# Interface swaps in an antibody against a nucleotidyltransferase family protein

The target was a nucleotidyltransferase family protein from Actinomycetes. Its site comprised a helix bearing both hydrophobic and charged side chains, along with neighboring loops and a strand.

Target sequence: MPALAPRRSVEARALIEEHRDELEAVLRRYRASNARVFGSVVRGEATTTSDLDLLVELSEPLSLFELARLERDLSMILEVGVDVVPDSGLRHTVRARALAETVPL

Starting antibody Fv: VH: QVQLVQSGAEVKKPGASVKVSCKASGYTFTNYSINWVRQATGQGLEWMGWIYAYNGDTGYAQKFQGRVTMTRNTSISTAYMELSSLRSEDTAVYYCARDIDEGRAGKFAYWGQGTTVTVSS VL: QSVLTQPPSVSAAPGQKVTISCSGSSSNIGRGRVSWYQQLPGTAPKLLIYDNSKRPSGIPDRFSGSKSGTSATLGITGLQTGDEADYYCGTLDLSEEVTVVFGGGTKLTVL

Backbone model:
């Protein structure tokens, strides 16, 4: 087991469950669905400064400013940095790895 | 090969309006926002706002709210910034700019050549 | 009165190193990602650094960036006379509406 991953993953999961309705309301406001966690938190490589990486589906494209606002609103709820990546925004070179490791929000 | 080409210099009187155009090429215009940034002579950069070419949504810096209108015409890949009720302190070079990629806002890799707007009586 | 604070000028001899600081707050540099721009006289700004430390294609590695807390630093090594320019930091401000804020600029002189 990675030395720090279980504590960080448990904390992230607990914060998500505690605030699930609020997180889902924010995601709906931006018409984002099917939110999934990926990246360092899922791989057990997260540090105290790591962002939570979320993969989402968007029914309509968002501007970069709207994405920044969505990220801010989610990070205020979770009290950690949140990076939101639309499915269409995954680079080909990392897409397969990211999709293989995702965990539903 | 991303290019942003702006309309030419303008001289205006106080109280008038100016509309600057920014024609984009070399990328899919509707995938990105166009940002407007101005710079008075010998001064720093001042962000004015953005327009998302996909749907025309805008966000304006509070200082310009009520005086600025940003629009676009997707059929000719062109964004516009119109500033009304001009004052002498609006004398500046006006730039359009685009972010480097679709990741996060505020990373302006591509800039137009600038449009000088002079407001004098 | 720029939102981000930079020294108005710095100077050094060719071949030397300089750093340019950029001070902000928890609502901008503290939460955001910092970009740096070079502006040569009479030209549009050019992106040197984004996401705190990344260089766009074509920017040599003698330009570097870092961020700590609410401050960011641009480093330039191996100074050349062609590096004389104004340098601006920029980032998102996330306190109210999401906006872009810039530093007041730093004039670099290569003596």
């Amino acid at each position: 087991m990675p030395a720090l991953a279980p504590r960080r993953s448990v904390e992230a999961r607990a914060l998500i469950e505690e605030h699930r309705d609020e997180l889902e309301a924010v995601l709906r406001r931006y018409r984002a669905s099917n939110a999934r966690v990926f990246g360092s938190v899922v791989r057990g490589e997260a540090t105290t400064t790591s962002d939570l990486d979320l993969l989402v589906e968007l029914s309509e494209p968002l501007s970069l400013f709207e994405l920044a606002r969505l990220e801010r609103d989610l990070s205020m709820i979770l009290e950690v940095g949140v990076d939101v990546v639309p499915d269409s925004g995954l680079r080909h070179t990392v897409r397969a790895r990211a999709l293989a490791e995702t965990v539903p929000l | 090969q991303v290019q942003l080409v702006q309309s030419g210099a303008e001289v205006k009187k106080p109280g008038a309006s100016v509309k600057v155009s920014c024609k984009a090429s070399g990328y899919t215009f509707t995938n990105y926002s166009i940002n407007w940034v101005r710079q008075a002579t010998g001064q720093g950069l001042e962000w004015m706002g953005w327009i998302y070419a996909y749907n025309g949504d805008t966000g304006y810096a509070q200082k310009f709210q009520g005086r600025v209108t940003m629009t676009r015409n997707t059929s000719i890949s062109t964004a516009y910034m119109e500033l009304s009720s001009l004052r002498s302190e609006d004398t500046a070079v006006y730039y359009c700019a685009r972010d480097i990629d679709e990741g996060r806002a505020g990373k302006f890799a591509y800039w137009g050549q600038g449009t000088t707007v002079t407001v004098s009586s | 009165q720029s939102v981000l604070t930079q020294p108005p000028s710095v100077s050094a001899a060719p071949g030397q190193k300089v750093t340019i600081s950029c001070s902000g707050s928890s609502s901008n540099i503290g939460r955001g990602r910092v970009s740096w721009y070079q502006q040569l006289p009479g030209t549009a700004p050019k992106l040197l650094i984004y996401d705190n430390s990344k260089r766009p294609s074509g920017i040599p590695d003698r330009f570097s960036g870092s961020k700590s807390g609410t401050s960011a630093t641009l480093g330039i090594t191996g100074l050349q006379t062609g590096d004389e320019a104004d340098y601006y930091c920029g980032t998102l401000d996330l306190s109210e509406e999401v906006t872009v804020v810039f530093g007041g600029g730093t004039k670099l002189t290569v003596l």

All structures and binding effects here were computed, not measured, and may be mistaken. Antibody residues are marked HC (heavy chain) or LC (light chain) and numbered sequentially along each chain; unmarked residues belong to the target.

At the start, HC N35, HC W47, HC W50, HC A105, LC V98 and LC V100 surrounded F65 on the helix. Each mutant was made from the running best and compared with it.

## HC Y52S/A105K

HC Y52 lay against P61, L62 and S63, and HC A105 against L64 and F65. Swapping both was computed to be strongly unfavorable. No reliable pose emerged, but serine may have sacrificed packing, and lysine may have crowded a hydrophobic patch.

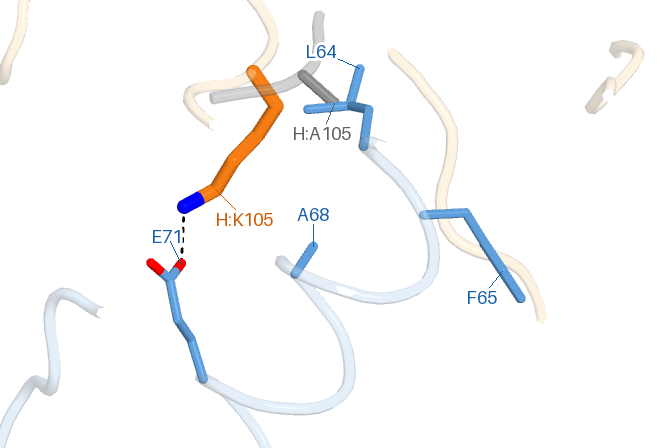
HC A105K beside L64, F65, A68 and E71, with the old side chain gray, the new one orange and target residues blue. Throughout, dashed lines are the polar contacts of just the one model drawn; the text counts only contacts that most of the models share.

## HC Y52T/Y54N

HC Y52 covered the stretch entering the helix, while HC Y54 rested on P61 and hydrogen-bonded to E60. This mutant came out far behind in the prediction. Its placement was uncertain; two small polar residues probably could not cover the same surface as the rings.

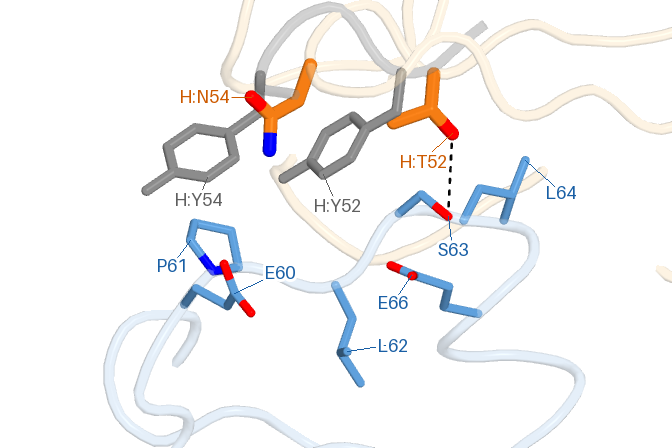
HC Y52T/Y54N near the target stretch from E60 to L64.

## HC D57L/G103Y

HC D57 sat near the similarly charged E66, and HC G103 grazed L64. The pair was computed to be favorable and became the running best. HC L57 packed against E66, whereas HC Y103 still only grazed L64. Relief of charge repulsion was a plausible reason, although neither swap was tested alone.

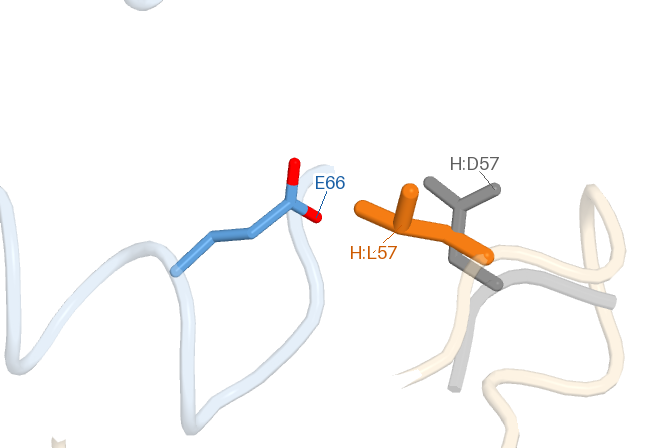
HC D57L next to E66.

## HC E102R / LC E97D

HC E102 lightly touched L64, and LC E97 formed a salt bridge with R69. The mutant came out ahead in the prediction, so both swaps joined the running best. HC R102 and LC D97 kept those respective contacts, and LC L94 gained packing against R72. The shorter acid may have let its loop settle closer, or the charge reversal may have suited the site's acidic residues.

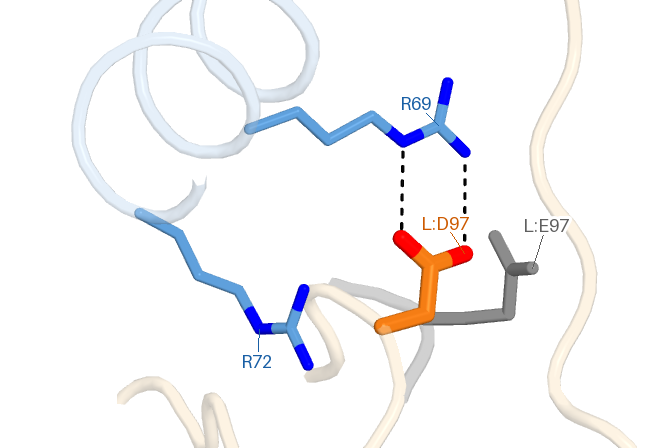
LC E97D with R69 and R72.

## HC Y54K / LC E96D

HC Y54 contacted E60 and P61, while LC E96 made a backbone hydrogen bond to R72. The prediction put this mutant far behind. LC D96 preserved that bond, but HC K54 retained only the P61 packing. Losing the hydrogen bond to E60 may have mattered, and lysine formed no salt bridge in its place.

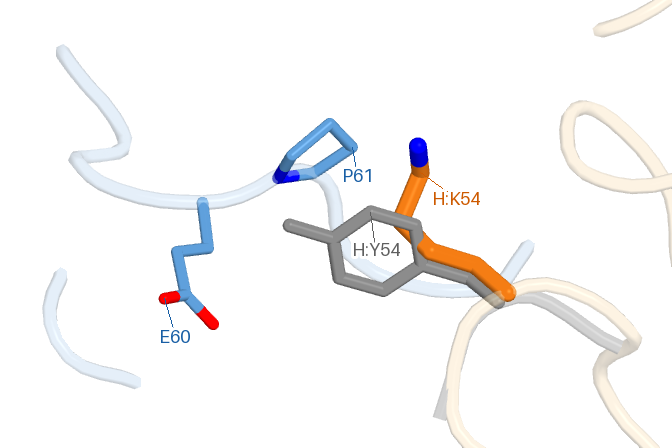
HC Y54K beside E60 and P61.

## HC W50R / LC V98I

HC W50 pressed against S63 and F65, and LC V98 against F65, A68 and R69. These swaps were computed to be highly unfavorable. LC I98 kept the same partners, HC R50 kept only F65, and LC L94 lost its packing on R72. A charge beside the phenyl ring, or isoleucine's extra bulk, may have disturbed the fit.

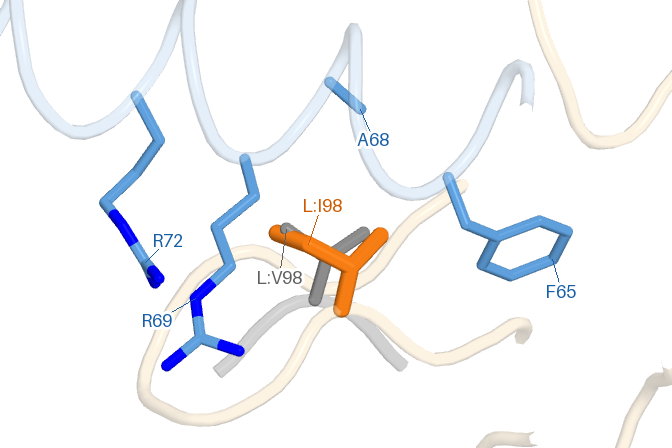
LC V98I among F65, A68, R69 and R72.

## HC S33K / LC L92R

HC S33 skimmed S63, and LC L92 made slight contact with F65 and A68. The mutant fell far behind in the prediction and could not be placed with confidence. Long, charged side chains perhaps had too little room near the hydrophobic center.

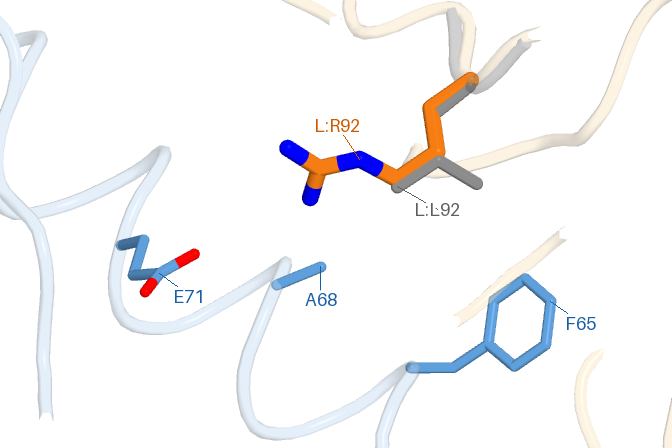
LC L92R laid onto the running best's pose, with F65, A68 and E71.

## HC Y103A / LC R33Y

HC Y103 brushed L64, L67 and D83, and LC R33 just reached D83. Replacing them was computed to be very unfavorable. HC A103 brushed only L64, and LC Y33 had no consistent contact. Although LC L92 gained packing on F65, HC R104 lost its salt bridges to E71 and D83, and LC L94 its packing on R72. The original residues may have helped position their neighbors.

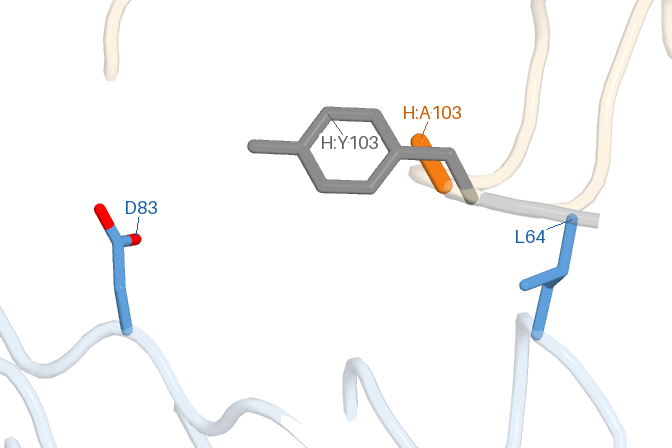
HC Y103A near L64 and D83.

## HC Y54L/R104M

HC Y54 engaged E60 and P61; HC R104 bridged to E71 and D83 and hydrogen-bonded to the V84 backbone. This combination came out far behind in the prediction, with no dependable pose. Neither hydrophobic replacement could reproduce those polar bonds, which may have loosened two parts of the interface at once.

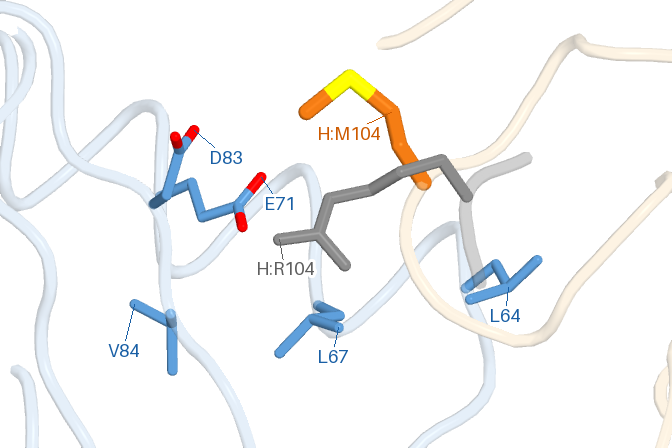
HC R104M with E71, D83 and V84.

## HC R102I/Y103L

HC R102 and HC Y103 both grazed L64, the tyrosine also reaching L67 and D83. The swaps were computed to be unfavorable. Both new residues still grazed L64, and HC L103 reached L67 but not D83. Such faint changes did not explain the result.

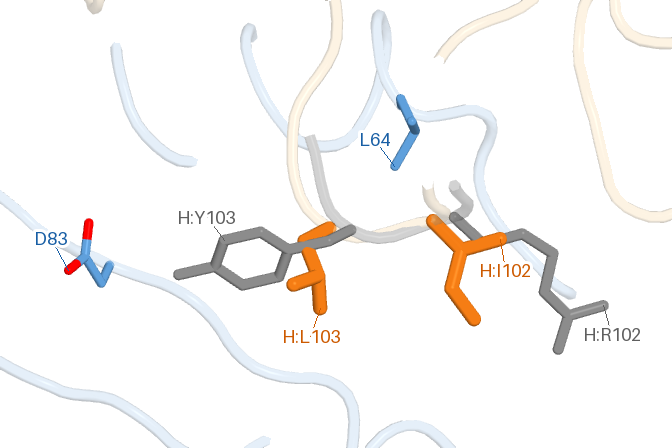
HC R102I/Y103L beside L64 and D83.

## HC W50I / LC D97W

HC W50 covered S63 and F65, while LC D97 paired with R69. In the prediction, the mutant finished far behind. No trustworthy pose was available, but shrinking the aromatic surface and removing an acid from a salt bridge were both plausible costs.

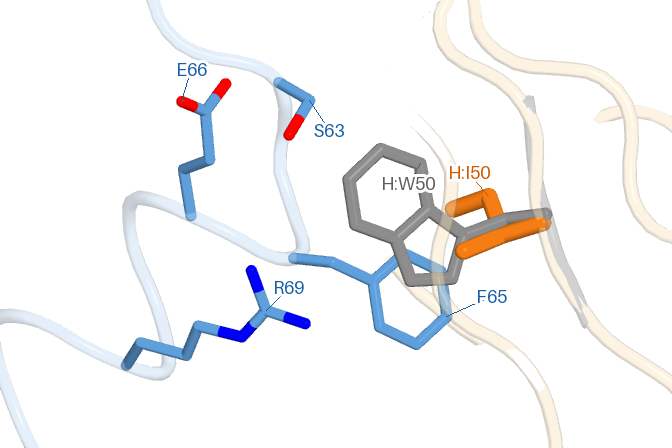
HC W50I laid onto the running best's pose, with S63, F65, E66 and R69.

## HC W50L/R104H

HC W50 met S63 and F65, and HC R104 held E71, D83 and V84. The computed effect was strongly unfavorable. HC L50 packed only on F65, HC H104 merely brushed L64, E71 and D83, and LC L94 lost its backbone hydrogen bond to R72. The smaller side chains probably lacked the reach of the originals.

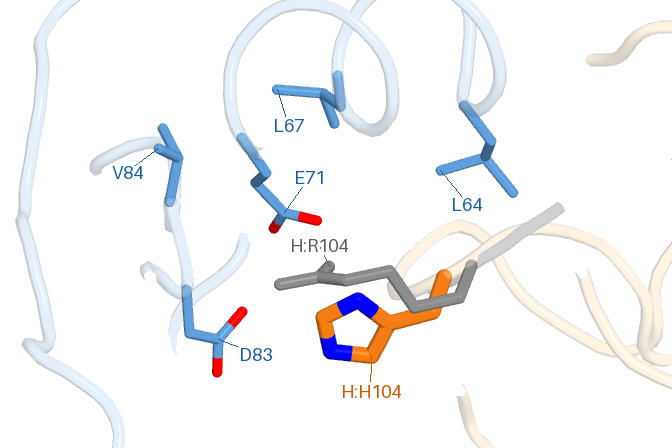
HC R104H near L64, E71, D83 and V84.

## HC W50H/R102Y

HC W50 lay on S63 and F65, while HC R102 skimmed L64. This mutant came out behind in the prediction. HC H50 kept F65 but lost S63, and HC Y102 remained marginal. Histidine's smaller ring may have been an incomplete substitute for the indole.

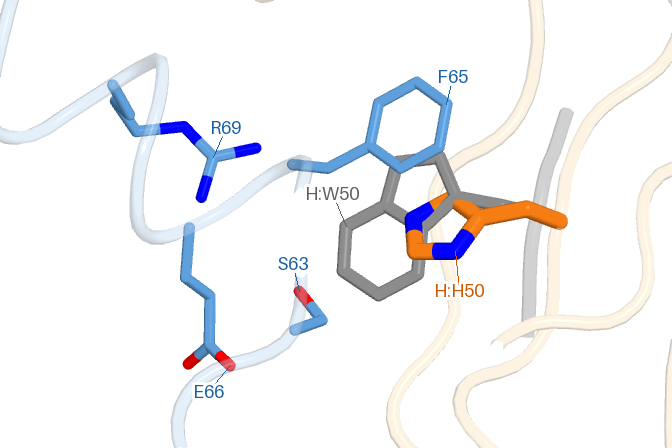
HC W50H with S63, F65, E66 and R69.

## HC R104W / LC L94W

HC R104 bonded to E71, D83 and V84; LC L94 met R72 through packing and a backbone hydrogen bond. Introducing two tryptophans was computed to be highly unfavorable. The pose was unresolved, though one or both indoles may have been too bulky.

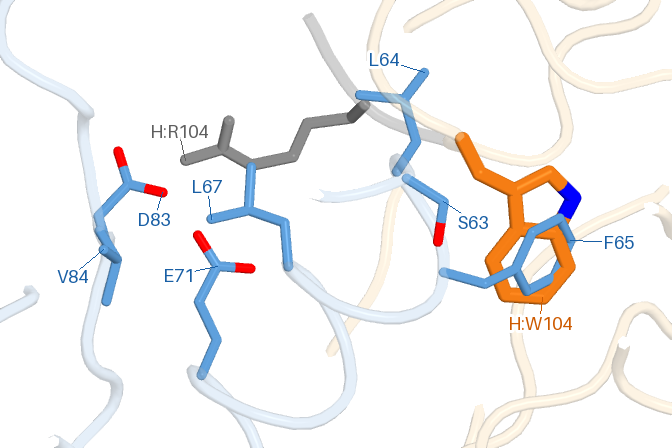
HC R104W laid onto the running best's pose, with L64, E71, D83 and V84.

## HC R104Y / LC L94Y

Tyrosines replaced the same two residues, the arginine at E71, D83 and V84 and the leucine at R72. The mutant came out about level in the prediction and was not carried forward. HC Y104 only grazed L64, while LC Y94 kept both R72 contacts. Packing on F65 was gained by LC L92 and lost by LC V98. The arginine's salt bridges thus appeared dispensable in this pairing, although the contacts did not show what compensated.

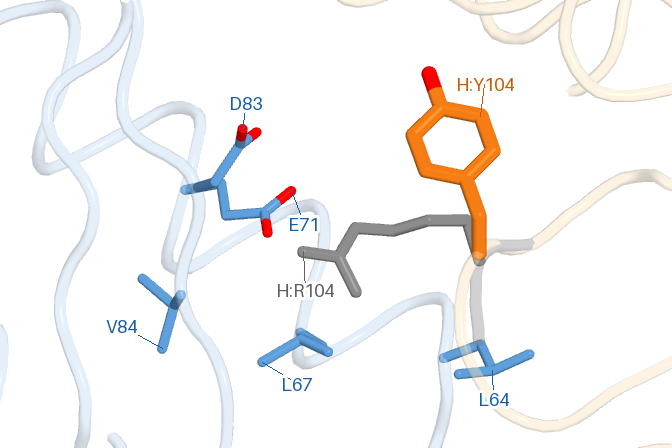
HC R104Y beside L64, E71, D83 and V84.

## HC R102W / LC V100Y

HC R102 lightly touched L64, and LC V100 sat against F65. The pair was computed to be unfavorable. HC W102 reached G89 and LC L92 gained packing on F65, but LC Y100 scarcely met F65 and HC R104 lost its E71 bridge. The larger rings may have displaced their neighbors.

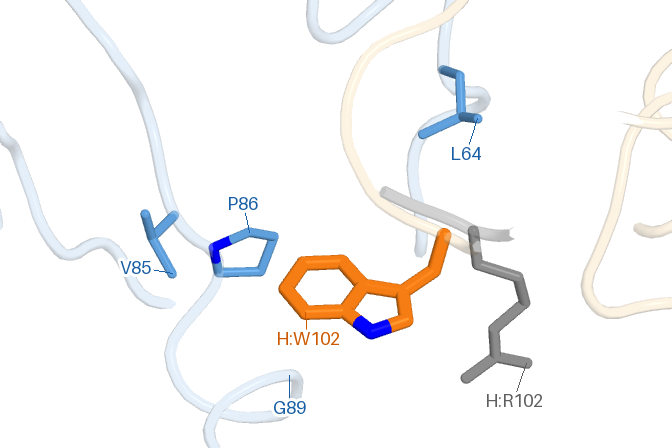
HC R102W with L64, V85, P86 and G89.

## The final design and the target's preferences

The overall best carried HC D57L/E102R/G103Y and LC E97D. It came out far ahead of the start in the prediction, with moderate confidence in its modelled interface.

Final sequence: VH: QVQLVQSGAEVKKPGASVKVSCKASGYTFTNYSINWVRQATGQGLEWMGWIYAYNGLTGYAQKFQGRVTMTRNTSISTAYMELSSLRSEDTAVYYCARDIDRYRAGKFAYWGQGTTVTVSS VL: QSVLTQPPSVSAAPGQKVTISCSGSSSNIGRGRVSWYQQLPGTAPKLLIYDNSKRPSGIPDRFSGSKSGTSATLGITGLQTGDEADYYCGTLDLSEDVTVVFGGGTKLTVL

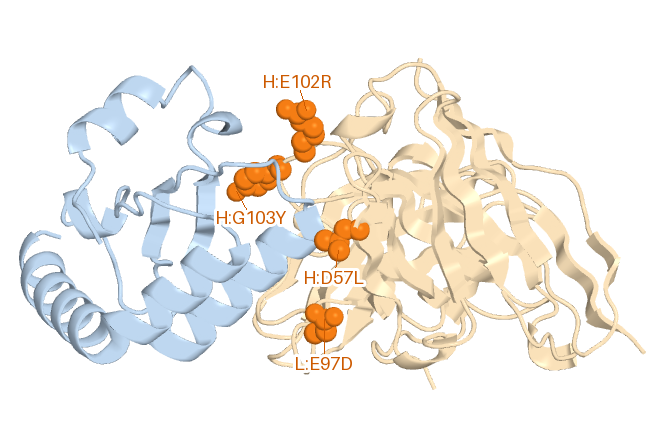
The final complex, with the target pale blue, the binder pale orange and side chains that differ from the start as orange spheres.

Because the swaps came in pairs, preferences at single positions remained inferences. The predictions favored a hydrophobic enclosure for F65, combining the broad rings of HC W47 and HC W50 with compact HC A105, LC V98 and LC V100. Beside it, they favored tyrosines at HC 52 and HC 54 along E60 to S63, and neutral HC L57 opposite E66.

On the polar side, the favored design paired LC D97 with R69 and held R72 through backbone hydrogen bonds from LC 94 to LC 96. Arginine suited HC 104, facing E71 and D83, although tyrosine was tolerated alongside LC L94Y. The predictions argued against an acid facing E66, smaller replacements for the contacting aromatics, and added charge or bulk around F65.